User: What chemical problem does this site on Stage VI sporulation protein F, from Eubacteriales, pose for a 92-residue minibinder?

Target sequence: MNNNQNHHNINQDPRLSNISPLKLKIIKEIASKSKGKSIEEMLPQIMQVNKELQARNISFSKEETALLMDIIEETLPPKDKAKFNMLKGFMK

Starting binder: SLAGLKANISPKLMIAAIIQAFRFMNRLGLPPERQIRMARNASRRLELVSLVVDLREARRRGVGGLEEVIEEAEEELREIQEEEEAEEAAEQ

Model: The site is largely helical, with hydrophobic side chains lying among lysines and other polar residues. A binder has to cover the greasy surface while accommodating the charged and hydrogen-bonding groups beside it. Nothing here comes from measured binding; all structures and outcomes are computed.

User: Is changing the binder's arginine 45 to methionine predicted to strengthen or weaken binding?

Model: It is predicted to weaken it. In the binder's second helix, Arg45 lies against the target's Leu87 and Phe90, while methionine keeps only Phe90. The lost contact may matter, though other contacts shift too. The starting design stays.

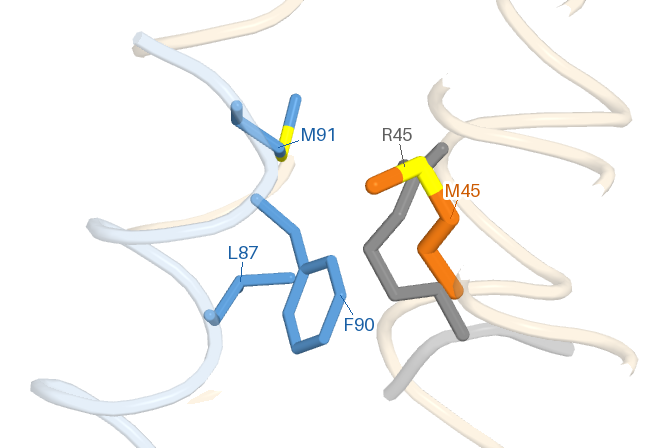
Arginine 45 to methionine beside the target's Leu87, Phe90 and Met91, with the old side chain gray, the new one orange and target residues blue. In every panel, a dashed line is a polar contact in that particular model; the text goes by what most predictions agree on, which may be fewer bonds.

User: How does valine 49 to glutamate affect recognition of the target?

Model: Predicted recognition suffers badly. Val49, also in the second helix, nestles among the target's Lys83, Met86, Leu87 and Phe90, and glutamate retains only Met86. A carboxylate is probably too costly to bury in this mostly hydrophobic patch, so valine stays.

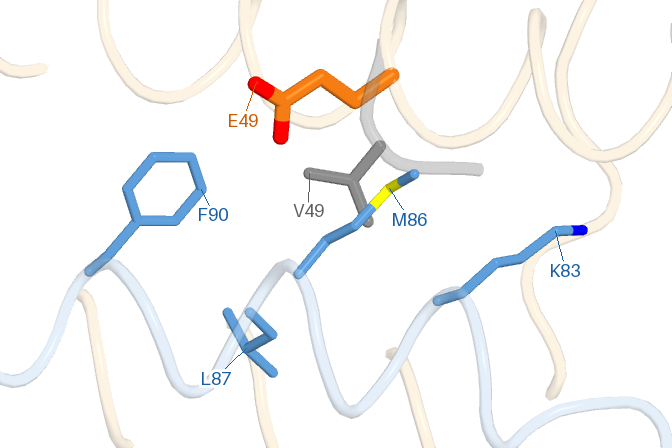
Valine 49 to glutamate, with the target's Lys83, Met86, Leu87 and Phe90.

User: Tell me plainly whether isoleucine 36 to valine helps or harms binding.

Model: Neither, really, in the prediction. Both side chains reach the target's Met47 from the second helix, so isoleucine's extra carbon seems to add little. The change is not kept.

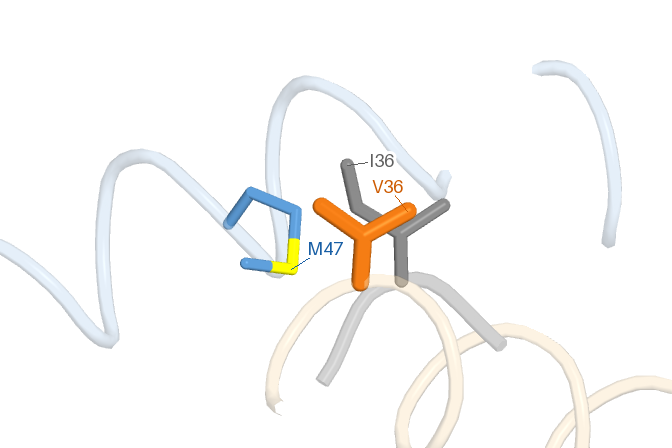
Isoleucine 36 to valine, with the target's Met47.

User: Is binding gained or lost with methionine 14 to glutamine?

Model: The model predicts a gain. Met14, in the binder's first helix, rests against the target's Ser34, Lys37, Ser38 and Ile39. Glutamine trades those contacts for a hydrogen bond to the backbone of Lys37, and an amide plausibly suits this rather polar stretch better. Nearby, the binder's Ile15 picks up the target's Ser34 and Lys35, while the binder's Lys12 lets go of Thr75 and Leu76. This becomes the best design so far.

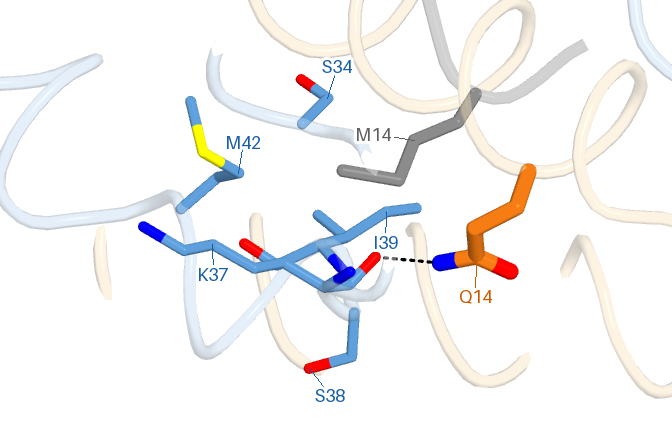
Methionine 14 to glutamine, with the target's Ser34, Lys37, Ser38, Ile39 and Met42.

User: If we change alanine 16 to proline, does the binder hold on any differently?

Model: Yes, its predicted hold is far weaker. Ala16 meets the target's Leu76 and Phe84, and proline meets Met69, Ile72 and Phe84, so hydrophobic contact remains. The likelier trouble is that proline lacks a backbone amide hydrogen and strains the first helix. Alanine stays.

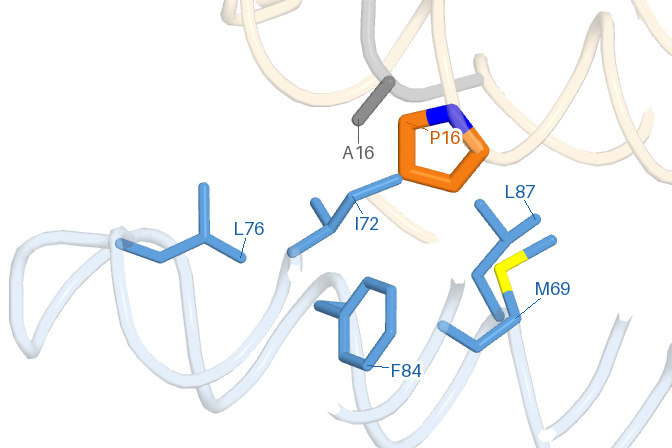
Alanine 16 to proline, with the target's Met69, Ile72, Leu76, Phe84 and Leu87.

User: Hypothetically, would alanine 21 to glycine give a worse binder or a better one?

Model: A worse one, by prediction. Ala21 only grazes the target's Ile39 and Met91, and glycine makes no lasting contact. Glycine's flexibility may also loosen the first helix, so alanine is retained.

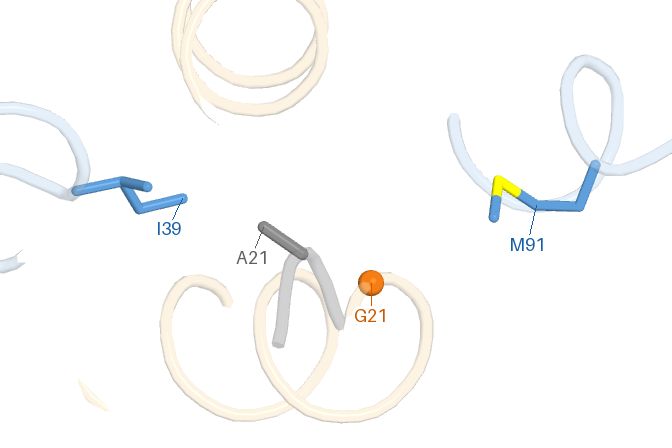
Alanine 21 to glycine, with the target's Ile39 and Met91.

User: Is glutamine 14 to leucine predicted to strengthen or weaken binding?

Model: It is predicted to weaken it greatly. Leucine touches the target's Ile39 but cannot make the hydrogen bond to the Lys37 backbone, and the binder's Ile15 loses Ser34 and Lys35. Glutamine outperforms both methionine and leucine, suggesting that this position favors a hydrogen-bond donor over hydrophobic bulk. It stays.

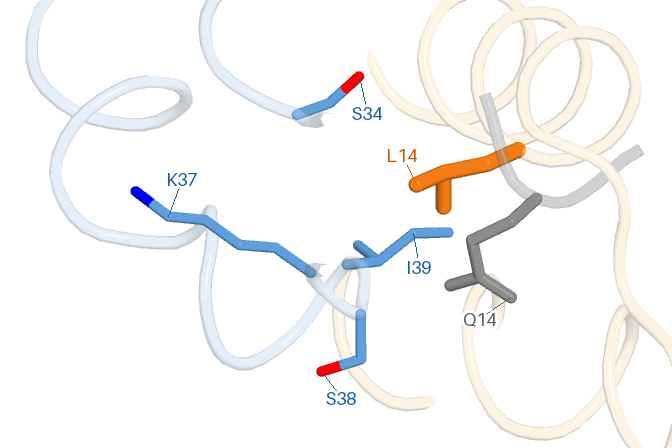
Glutamine 14 to leucine, with the target's Ser34, Lys37, Ser38 and Ile39.

User: Could you help me understand what glutamine 35 to leucine does to recognition?

Model: Modelled recognition looks essentially the same. Gln35, in the second helix, lies against the target's Met47, whereas leucine merely brushes Leu43 and Met47. It probably buries too little surface to profit from being greasier, and is not adopted.

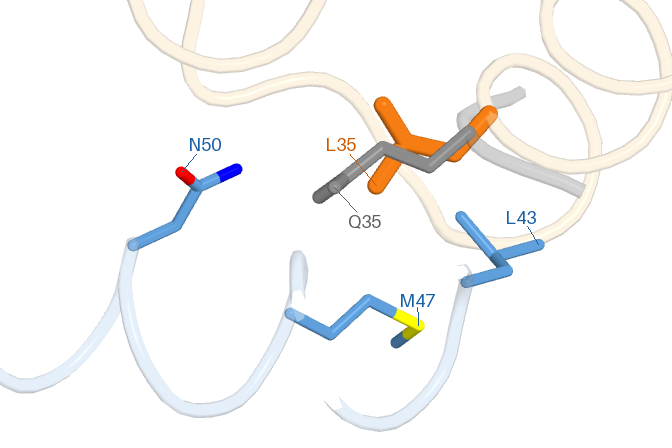
Glutamine 35 to leucine, with the target's Leu43, Met47 and Asn50.

User: With Gln14 in the binder, does arginine 45 to methionine help or harm?

Model: It is predicted to help. Arg45 here touches the target's Leu87, Phe90 and Met91, and methionine keeps Phe90 and Met91. The binder's Gln20 also gains a hydrogen bond to the Met91 backbone. The same change hurt the starting design, so methionine is not simply the better residue. Perhaps Gln14 seats the binder so that an uncharged chain fits this hydrophobic patch, but the contacts do not settle that. The design with Gln14 and Met45 is now the best so far.

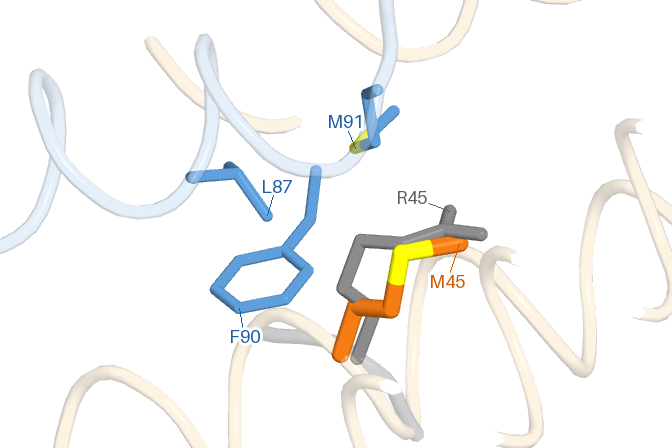
Arginine 45 to methionine, with the target's Leu87, Phe90 and Met91.

User: Is any binding lost or gained with phenylalanine 24 to leucine?

Model: No, predicted binding is preserved. Either residue reaches from the first helix to the target's Met91, so the aromatic ring appears dispensable. With no clear gain, Phe24 remains.

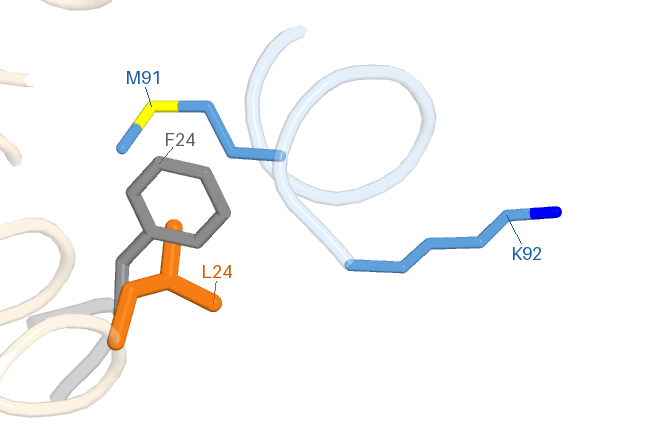
Phenylalanine 24 to leucine, with the target's Met91 and Lys92.

User: If we swap glutamate 85 to arginine, does the binder's hold change?

Model: Not really; the predicted hold is as before. Position 85 is in the binder's third helix, and neither residue engages the target consistently, which probably explains why reversing the charge matters so little. Glutamate stays.

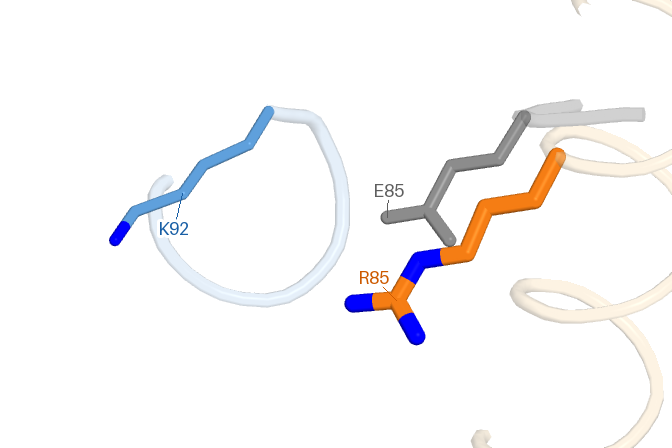
Glutamate 85 to arginine, with the target's Lys92.

User: Suppose we change alanine 39 to aspartate. How well would that variant bind?

Model: It is predicted to bind far worse. The binder's Ala39, in the second helix, sits against the target's Leu43. With aspartate, the model cannot place the binder reliably, so there are no new contacts to interpret. From the earlier arrangement, one can infer that a carboxylate would crowd Leu43 and be repelled by the target's nearby Glu40. Alanine stays.

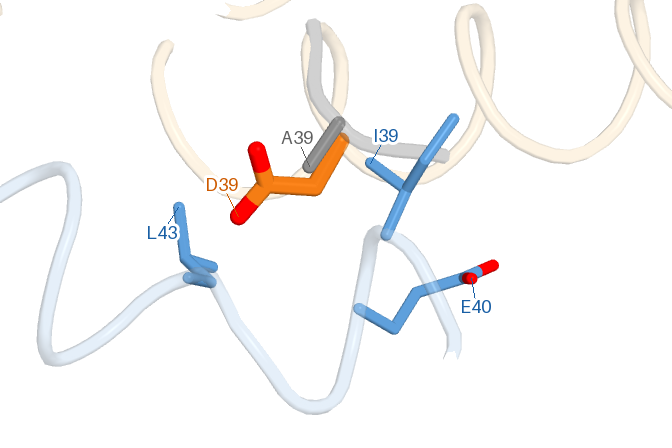
Alanine 39 to aspartate, laid onto the earlier design's pose, with the target's Ile39, Glu40 and Leu43.

User: Does glutamate 85 to aspartate strengthen or weaken predicted binding?

Model: Neither; predicted binding stays about the same. The shorter acid also has no persistent contact with the target, consistent with a position outside the interface. It is not carried forward.

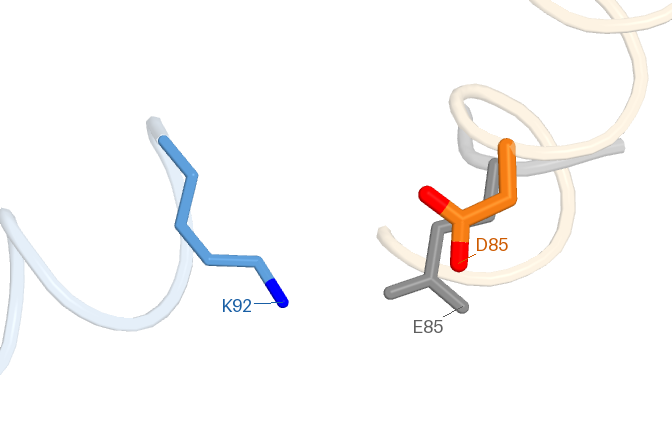
Glutamate 85 to aspartate, with the target's Lys92.

User: What does arginine 23 to leucine do to recognition?

Model: Predicted recognition improves. Arg23, in the first helix, touches the target's Thr65 and Met69 and hydrogen-bonds to the backbone of Met91. Leucine gives up that bond and settles among Ile27, Phe60, Thr65 and Leu68. Filling this largely nonpolar pocket seems worth more than the lost bond. Leu23 joins Gln14 and Met45 in the best design so far.

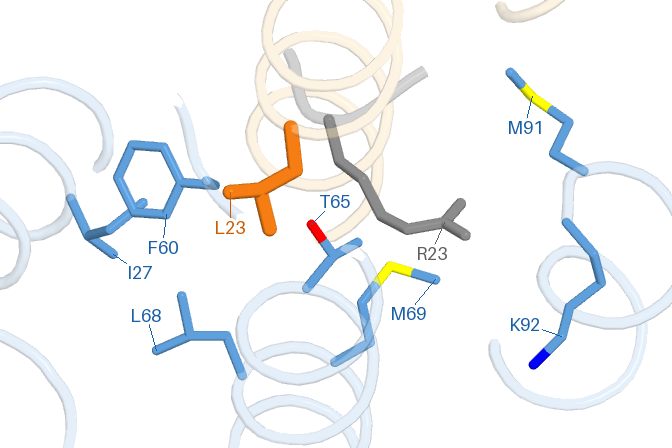
Arginine 23 to leucine, with the target's Ile27, Phe60, Thr65, Leu68, Met69, Met91 and Lys92.

User: Plainly, does glutamine 20 to aspartate help or harm?

Model: Neither, according to the model. Gln20, in the first helix, contacts the target's Met69, Phe84, Leu87 and Met91, and aspartate keeps all but Leu87. The contacts do not explain why a charge is tolerated among such hydrophobic neighbours. Glutamine stays.

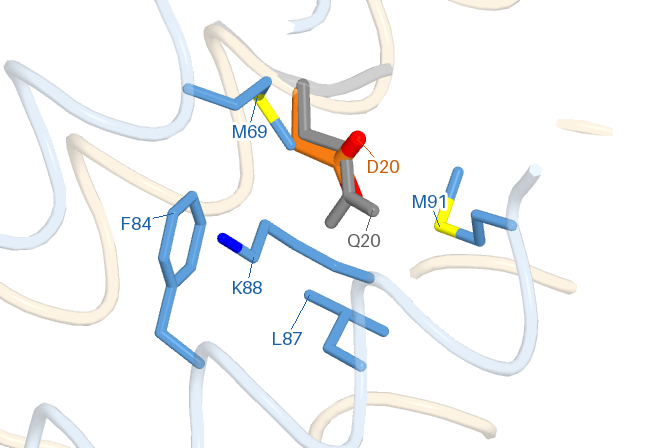
Glutamine 20 to aspartate, with the target's Met69, Phe84, Leu87, Lys88 and Met91.

User: Is binding lost, kept or gained with alanine 42 to phenylalanine?

Model: It is expected to be kept at about the same level. Both residues touch the target's Met91 from the second helix. There seems to be room for the ring, but it finds no new partner and is not adopted.

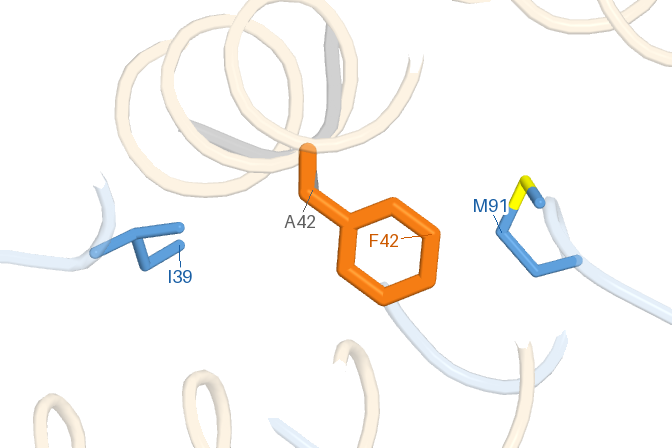
Alanine 42 to phenylalanine, with the target's Ile39 and Met91.

User: With asparagine 8 to arginine, does the binder hold on any differently?

Model: No, the computed hold is much the same. This loop residue hydrogen-bonds to the target's Lys83 through its own backbone, so the bond survives the swap. Arginine brings a positive charge near the target's Lys79, apparently at little cost. Asparagine stays.

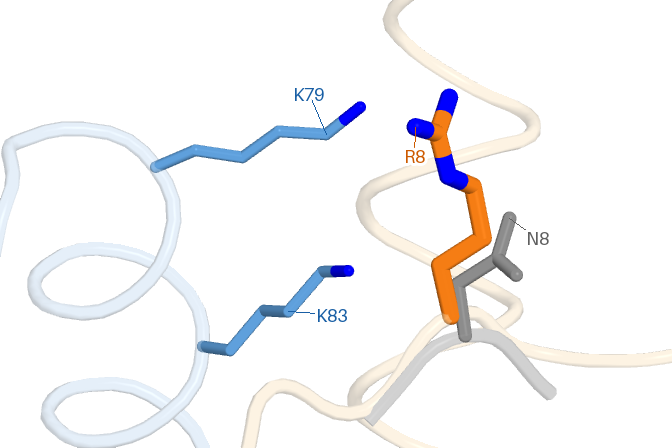
Asparagine 8 to arginine, with the target's Lys79 and Lys83.

User: Which design is best overall?

Model: The one combining methionine 14 to glutamine, arginine 45 to methionine and arginine 23 to leucine. It is predicted to bind far better than the starting design, and its interface is modelled with confidence.

Final binder: SLAGLKANISPKLQIAAIIQAFLFMNRLGLPPERQIRMARNASRMLELVSLVVDLREARRRGVGGLEEVIEEAEEELREIQEEEEAEEAAEQ

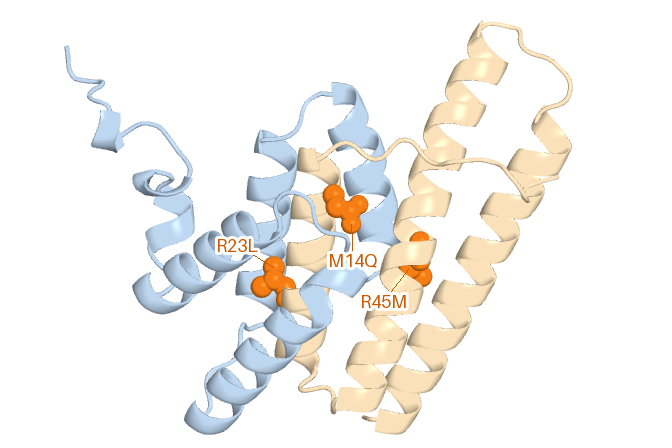
The whole final complex, with the target pale blue, the binder pale orange and side chains that differ from the start as orange spheres.

User: So what does this target want from a binder?

Model: The predictions favor a hydrophobic face spread over the binder's first two helices. On the first, Leu23 fills the pocket by the target's Ile27, Phe60 and Leu68. Beside it, the binder's Ile19 and Phe22 make further nonpolar contacts, though no variant tests them. On the second, Val49 covers the target's Met86, Leu87 and Phe90, and Met45 meets Phe90 and Met91, with a benefit seen only once Gln14 is present.

At the polar margins, the predictions favor glutamine at binder position 14, although its bond to the target's Lys37 is not evident in the final model. The binder's Asp54, also untested, pairs with the target's Lys79 and Lys83. Binder positions 8, 20, 24, 35, 36, 42 and 85 tolerate the changes tried, with no clear gain.

The predictions favor keeping alanine at binder positions 16, 21 and 39. They argue against proline or glycine within the first helix, hydrophobic side chains at 14, and acidic ones at 39 or 49.